# Mutating a nanobody against transaldolase

Target, a Terrabacteria group transaldolase (possibly one domain of it): MIREAVELAKIHKNIIIKIPMTAEGLKAVKVLSSENIKTNITLIFSAGQALLAARAGATYVSPFVGRLDDISTDGMELISEIVDIFNYHNIKSEIIAASIRHPMHVTQAARIGCHIATVPYKVLVQMTKHPLTDRGIEQFLKDWETVPKN

Starting nanobody (VHH): QVQLVESGGGLVQPGGSLRLSCAASGFTFRNFAMNWVRQPPGKGLEWVSGIDADDGSTTYADSVEGRFTIIRDNDKKMVYLQMTSLKTEDTAVYYCAREQILILNSPFNFSLVEGQGTQVTVSS

A model of the two together, with the target as the first chain:
């Protein structure tokens, strides 16, 4: 893991190494951080995990929202908690909201000051749509048809 | 420079099968979830299927579930859509698309589709 990550970083200076949240992952992040290699610790489901990842030197922490929602836990409340902790202690690690399931997750993450969201294509398409936008476009096109032609 | 090249479309009868391919380049393919979307004649983009980068889990639109299968090959940097039991309403231009990363406090630069797509026509 670490040797392969160092070799990849030498080839691709801007590469970000994805590492799952484990004790071994935390050790790897500490080493990679000392080499100025950017890392993203993924599969975070608690604020304690986020805090450990950030203090190990992770560049990014990726808490998963929708998977918590799937087990009846408020995943966006986790994001909010991590944002508050990081702001209070001036932690430089950036928060990537992952496992986004719908447009409301994106707007909620933005409202609470989360830095980044990985947004599925389905959700991006949903974010561009609104029934009132559709009605307005339909009415605009009808109004355009009433413009006299020569 | 993200490049996605779709192929494998064609004319097929209802009930037929077709396999679409997408060749990807210009990014670290294994790190991104991949999707198929389609544009039926005279309509907007419709999401069809997605495959996750981390655990390979797949998702499908209700209209295609049980009939379409999304597959990725990280070594070849390819995404496939195996389509079976095709219906006339499956007629569309099909695009593959990469997931997007939104930096919530900065200018947002994304494209909904990257390639030219591949035409699938289901007709008697």
């Amino acid at each position: 893991m670490i040797r392969e990550a160092v070799e990849l970083a030498k080839i691709h200076k801007n590469i970000i190494i994805k590492i799952p949240m484990t004790a071994e992952g935390l050790k790897a992040v500490k080493v990679l951080s000392s080499e100025n290699i950017k890392t993203n610790i993924t599969l975070i489901f608690s604020a304690g995990q986020a805090l450990l990842a950030a203090r190990a030197g992770a560049t990014y922490v990726s808490p998963f929202v929708g998977r918590l929602d799937d087990i009846s836990t408020d995943g966006m409340e986790l994001i909010s908690e991590i944002v508050d902790i990081f702001n209070y202690h001036n932690i430089k690690s950036e928060i990537i909201a992952a496992s986004i399931r719908h447009p409301m997750h994106v707007t909620q993450a933005a409202r609470i000051g989360c830095h980044i969201a990985t947004v599925p294509y389905k959700v991006l398409v949903q974010m561009t749509k609104h029934p009132l936008t559709d009605r307005g476009i339909e009415q605009f096109l009808k109004d355009w048809e009433t413009v006299p032609k020569n | 420079q993200v490049q996605l090249v779709e192929s494998g479309g064609g004319l097929v009868q209802p009930g037929g099968s077709l396999r679409l391919s997408c060749a990807a380049s210009g990014f670290t393919f294994r790190n991104f979830a991949m999707n198929w979307v389609r544009q039926p004649p005279g309509k907007g983009l419709e999401w069809v299927s997605g495959i996750d980068a981390d655990d390979g889990s797949t998702t499908y639109a209700d209209s295609v579930e049980g009939r379409f299968t999304i597959i990725r090959d990280n070594d070849k940097k390819m995404v496939y859509l195996q389509m079976t039991s095709l219906k006339t309403e499956d007629t569309a231009v099909y695009y593959c698309a990469r997931e997007q990363i939104l930096i919530l406090n900065s200018p947002f630069n994304f494209s909904l589709v990257e390639g030219q797509g591949t035409q699938v026509t289901v007709s008697s």

Residues are numbered sequentially along each chain, without an antibody numbering scheme. The site centers on a short target strand, Ile116 and Ala117, and the loops and helices flanking it. The binder's CDR3 lies alongside, with Gln100, Leu102 and Leu104 making backbone hydrogen bonds to target Val119, Ala117 and His115, respectively. Binder Asn35, Val37, Ala97 and Leu112 gather around Tyr121 in the following target helix. In CDR2, Asp54 and Asp55 form salt bridges with target Lys18 and Arg67.

All structures and outcomes here are computed predictions, and none is an experimental measurement. Each candidate is built from and compared with the baseline, the best design so far.

## 1. Asp55Glu and Leu104Val

Binder Asp55 pairs with target Arg67, while Leu104 nestles among target Ala109, Ala110, Cys114, His115 and Ile116. The calculation disfavors this candidate, and the starting design remains the baseline. The mutant cannot be placed reliably on the target, so its contacts offer no explanation and neither mutation can be singled out.

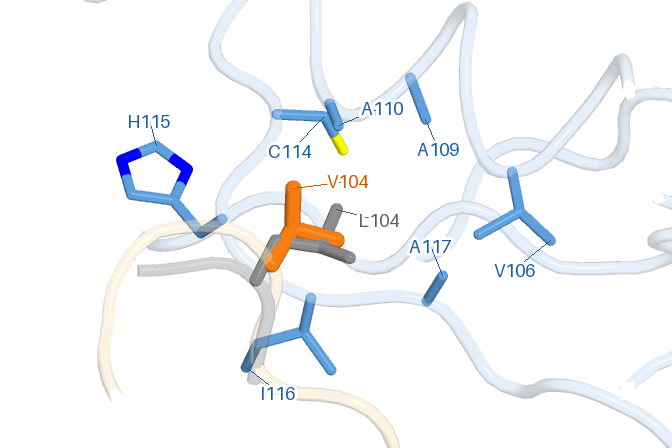
Leu104Val beside target Ala109, Ala110 and Cys114 to Ala117, with the old side chain gray, the new one orange and target residues blue. Dashes in these pictures mark polar contacts in a single prediction; some don't hold up in repeat predictions, and the text doesn't count them.

## 2. Ile103Arg

In CDR3, Ile103 only grazes target His115. The mutation is favored by the calculation and enters the baseline. Arg103 forms a salt bridge with target Glu94 and rests against Ile116, while binder Leu104 adds contact with target Ala117. Arginine probably suits this spot because its long stem can cover a nonpolar side chain while its charged tip reaches the acid.

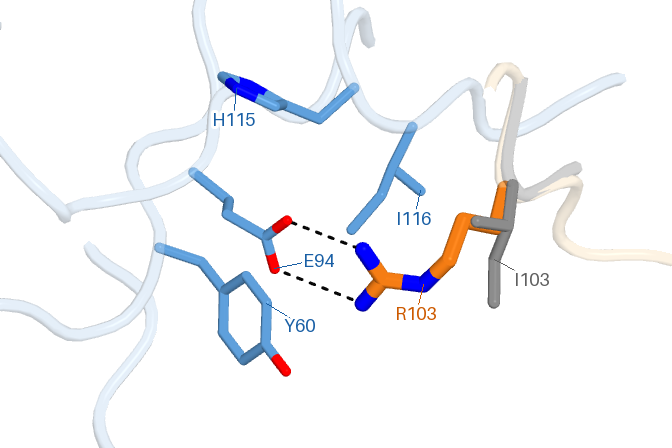
Ile103Arg with target Tyr60, Glu94, His115 and Ile116.

## 3. Ala53Ser

Ala53, in CDR2, has no consistent contact with the target. The calculation is essentially indifferent to serine here, so alanine stays. Ser53 merely brushes target Lys18, apparently too lightly for the added hydroxyl to matter.

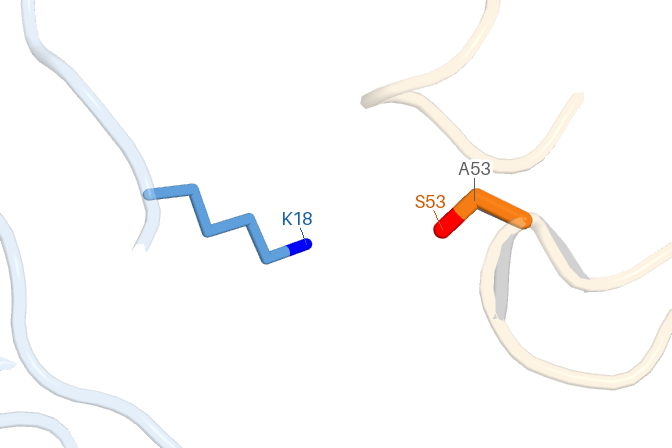
Ala53Ser near target Lys18, with the old binder superimposed on the new pose.

## 4. Ile101Pro and Val113Met

Both CDR3 residues make only glancing contact, Ile101 with target Ile116, Ala117 and Thr118, and Val113 with Tyr121. The calculation favors the pair, and both are carried forward.

Pro101 and Met113 still touch the target only lightly. The gain appears at binder Glu99, which now lies against target Pro120 and hydrogen-bonds to the backbone of Tyr121. Proline may restrain the loop in a useful shape, but its effect cannot be separated from that of methionine.

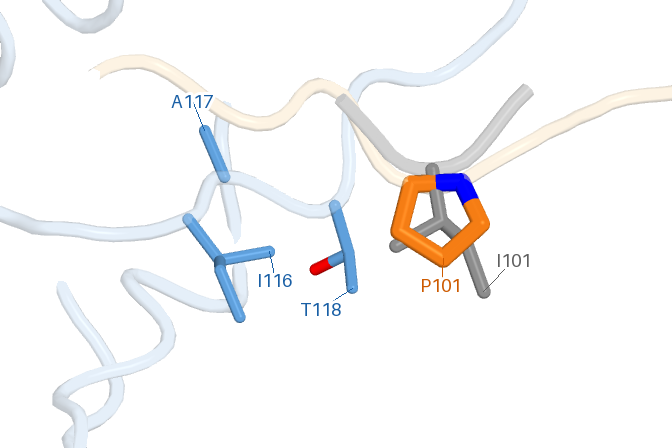
Ile101Pro with target Ile116, Ala117 and Thr118.

## 5. Asn35Leu and Leu102Trp

Binder Asn35 sits against target Tyr121. Leu102 covers target Val119 and pairs its backbone with Ala117. This candidate is strongly disfavored and is dropped.

Leu35 hardly reaches Tyr121, and Trp102 keeps the backbone bond but loses the Val119 packing. Binder Ala97 no longer packs against Tyr121, Leu112 loses its hydrogen bond there, and Leu104 leaves target Cys114. New contacts from binder Asn31 to target Lys18 and from Phe108 to Leu124 do not compensate. Such scattered changes suggest that one or both mutations shift how the binder sits.

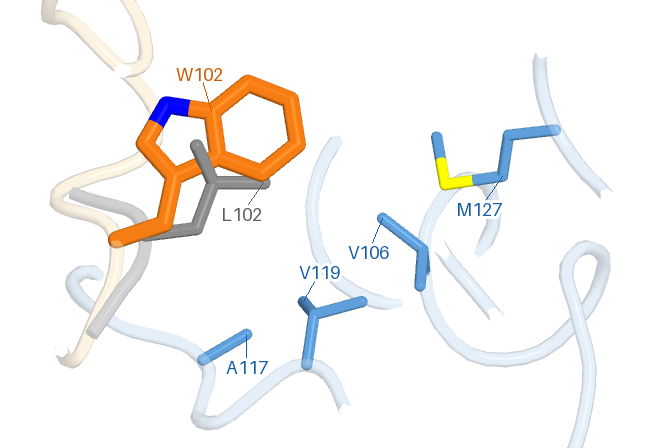
Leu102Trp with target Val106, Ala117, Val119 and Met127.

## 6. Ser111Asn

Ser111, in CDR3, skims target Tyr121. The result is about level with the baseline, which is kept. Asn111 has no persistent target contact, consistent with a position that contributes little with either polar side chain.

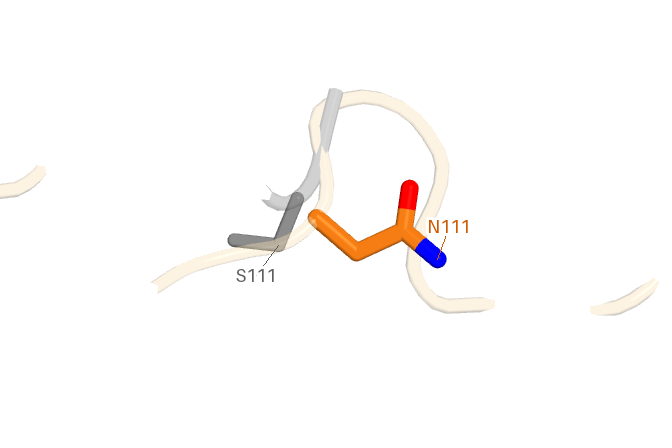
Ser111Asn, with no target residue near enough to draw.

## 7. Leu104Ile

Binder Leu104 contacts target Ala109, Ala110 and Cys114 through Ala117, with a backbone bond to His115. The calculation strongly disfavors the swap, and leucine stays. Ile104 preserves the bond and much of the packing but loses Ile116 and Ala117. Since the side chains are isomers, shape is the likely cause: branching next to the backbone seems to fit this hollow less well.

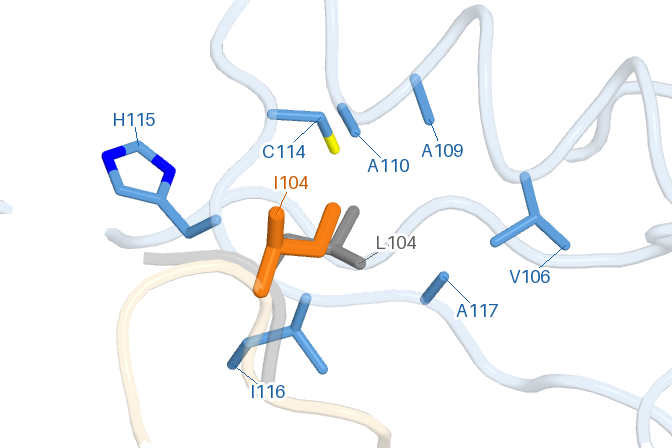
Leu104Ile among target Val106, Ala109, Ala110 and Cys114 to Ala117.

## 8. Glu99Leu and Pro101Val

Binder Glu99 lies against target Pro120 and Tyr121 and hydrogen-bonds to the latter's backbone. Pro101 lightly touches target Ile116 and Ala117. Together the mutations are heavily disfavored, and neither is kept.

Leu99 packs against target Thr118 and Val119 instead, and Val101 against Thr118. Binder Gln100 regains its starting contacts with Val119 and Leu124. Leucine's side chain cannot accept a hydrogen bond, and valine lacks proline's backbone constraint, so either loss could outweigh the new packing.

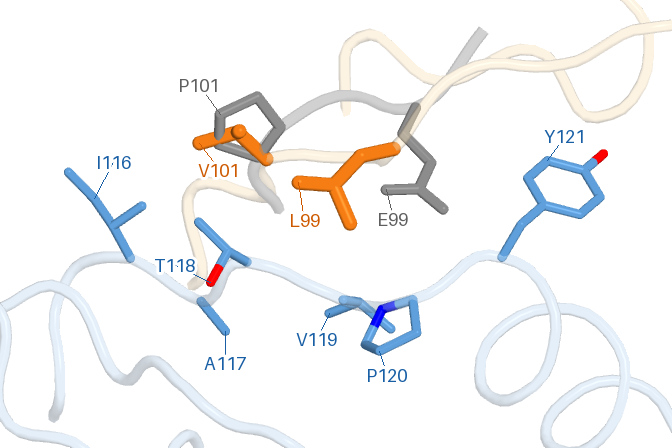
Glu99Leu and Pro101Val along target Ile116 to Tyr121.

## 9. Arg103Ile and Leu112Gly

Binder Arg103 engages target Glu94 and Ile116. Leu112 leans on target Tyr121 and Leu124, and its backbone hydrogen-bonds to Tyr121. By a wide margin, the calculation disfavors this candidate, leaving the baseline in place.

Ile103 loses the salt bridge and only grazes His115 and Ile116, while Gly112 has no lasting contact. Binder Phe110 and Met113 gain packing against target Thr128 and Tyr121, respectively. Undoing candidate 2 probably explains some of the decline, and stripping a nonpolar side chain from the helix may add to it.

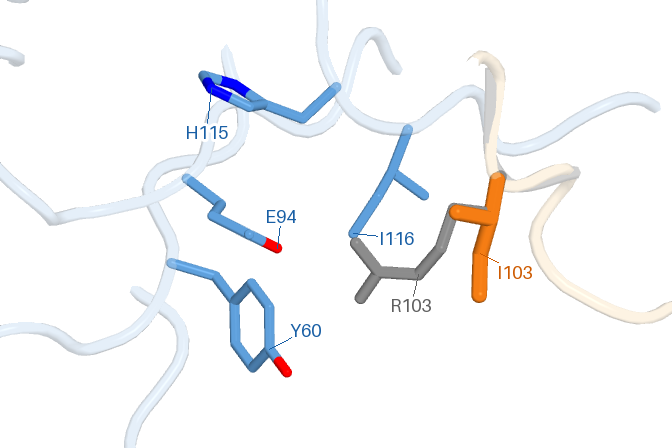
Arg103Ile with target Tyr60, Glu94, His115 and Ile116.

## 10. Phe108Gly and Leu112Phe

In CDR3, Phe108 makes no sustained target contact, whereas Leu112 covers target Tyr121 and Leu124. Favored by the calculation, this pair joins the baseline.

Phe112 retains that packing and the backbone hydrogen bond to Tyr121, and extends to target Thr128. Gly108 stays off the interface. The larger ring plausibly helps by spanning another turn of the helix, although glycine could also contribute by easing the loop's bend.

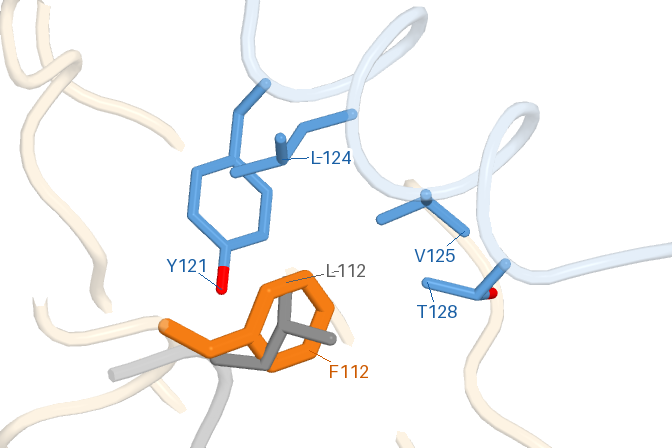
Leu112Phe with target Tyr121, Leu124, Val125 and Thr128.

## 11. Leu104His

Binder Leu104 occupies the hollow lined by target Ala109, Ala110, Cys114, His115 and Ile116. Histidine is sharply disfavored and is not adopted.

His104 keeps the His115 backbone bond and adds a hydrogen bond to the Cys114 backbone, but stops packing against Cys114 and Ile116. Binder Asn105 loses its packing against His115, while Phe112 picks up target Val125. A new polar bond seems a poor trade for a close nonpolar fit.

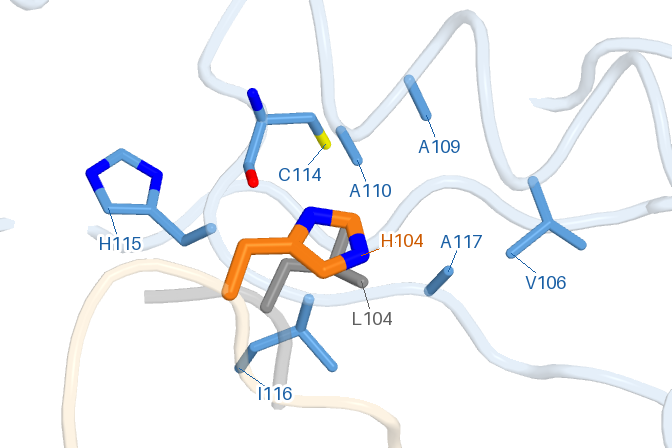
Leu104His among target Ala109, Ala110 and Cys114 to Ala117.

## 12. Asp54Gln

Binder Asp54, salt-bridged to target Lys18 at the start, only brushes it in the current baseline. The calculation shows no real preference, and aspartate remains. Gln54 makes no regular target contact, suggesting that this CDR2 charge now matters little.

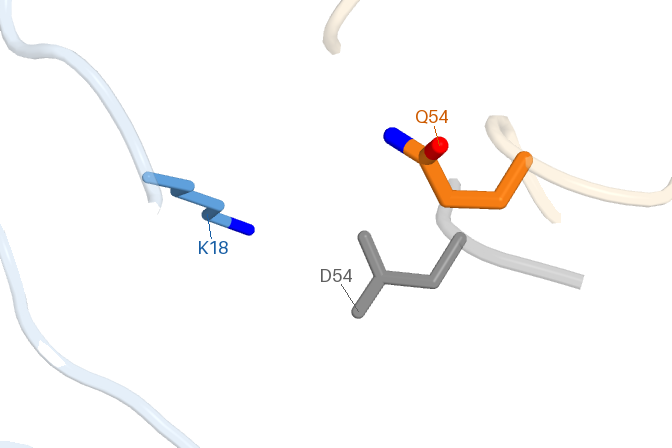
Asp54Gln near target Lys18.

## 13. Arg98Glu and Leu104Trp

Arg98, at the base of CDR3, just reaches target Tyr121. Leu104 fills its hollow and pairs its backbone with target His115. The calculation strongly disfavors the combination, so the baseline holds.

Trp104 touches the same residues plus Ala117, yet the His115 backbone bond disappears. So do binder Asn105's packing against His115 and Phe112's hydrogen bond to Tyr121. The bulky indole may push the loop out of alignment, though the charge reversal at position 98 could also be responsible.

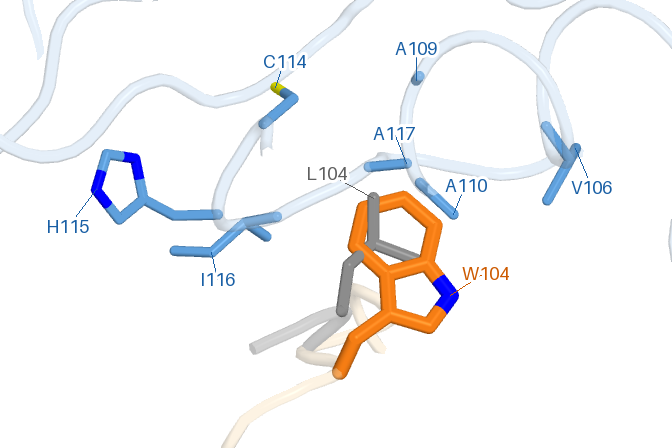
Leu104Trp among target Ala109, Ala110 and Cys114 to Ala117.

## 14. Arg103Ile and Phe112Gly

Binder Arg103 pairs with target Glu94 and lies on Ile116, while Phe112 spans target Tyr121, Leu124 and Thr128. The candidate is greatly disfavored and is set aside. Ile103 still packs against Ile116 but cannot form the salt bridge, and Gly112 loses both the helix packing and the hydrogen bond. As in candidate 9, both losses probably count.

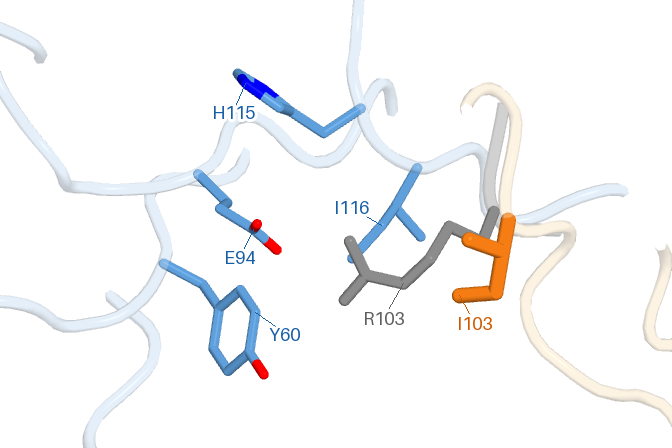
Arg103Ile beside target Glu94, His115 and Ile116.

## 15. Asn31Glu and Asn105Tyr

Asn31, in CDR1, grazes target Lys18. Asn105, in CDR3, hydrogen-bonds to target Glu94 and rests on His115. The calculation disfavors these mutations, and both asparagines stay. Glu31 has only faint contact with target Ile15, as does Tyr105 with Gly113 and His115. Losing the Glu94 bond is a plausible cause, but neither mutation is tested alone.

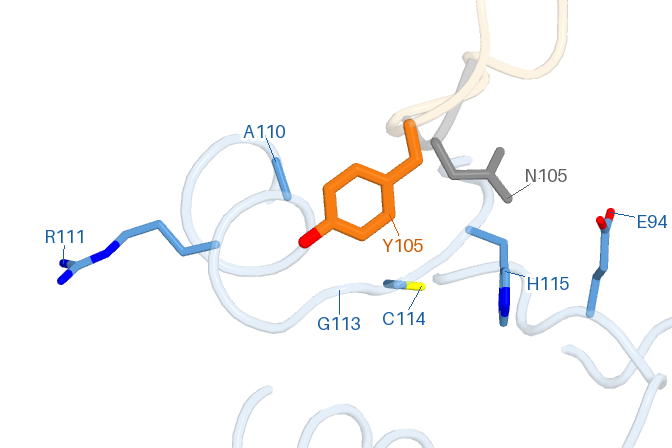
Asn105Tyr near target Glu94, Gly113, Cys114 and His115.

## The resulting design and what the target prefers

The best design overall is candidate 10: QVQLVESGGGLVQPGGSLRLSCAASGFTFRNFAMNWVRQPPGKGLEWVSGIDADDGSTTYADSVEGRFTIIRDNDKKMVYLQMTSLKTEDTAVYYCAREQPLRLNSPGNFSFMEGQGTQVTVSS

It carries Ile101Pro, Ile103Arg, Phe108Gly, Leu112Phe and Val113Met. The calculation strongly favors it over the start and predicts its interface with confidence.

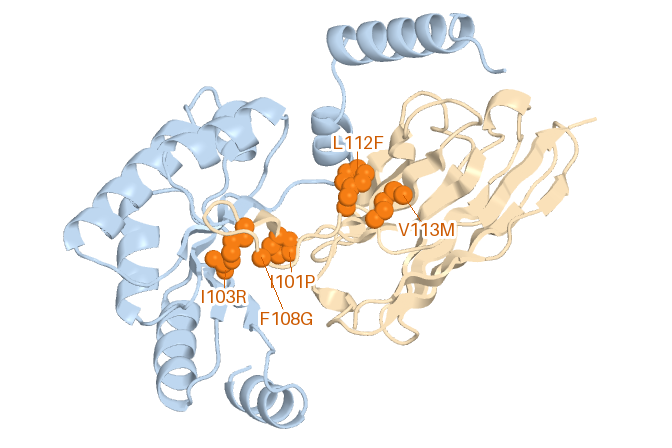
The final complex, with the target pale blue, the binder pale orange and side chains that differ from the start as orange spheres.

The predictions favor a CDR3 whose backbone pairs with target His115 and Ala117, with Leu102 over Val119 and Leu104 in the hollow beside Ala109 and Ala110. The clearest evidence, from single mutations, supports leucine's particular shape at binder position 104 and a long, positive arginine at 103 to reach target Glu94.

Paired mutations give less direct support to Glu99 bonding to the target Tyr121 backbone, a small polar Asn105 near Glu94, and a large nonpolar Phe112 along Tyr121, Leu124 and Thr128. Binder Asn35, Val37 and Ala97 complete the packing around Tyr121. Pro101, Gly108 and Met113 belong to favored pairs but make little or no contact themselves.

The mutations tried at binder positions 53, 54 and 111 make little difference. The predictions argue against reshaping Leu104 or removing the charge at 103 and, more tentatively, against tryptophan at 102, glycine at 112 and trading the polar contacts of 99 or 105 for more hydrophobic side chains.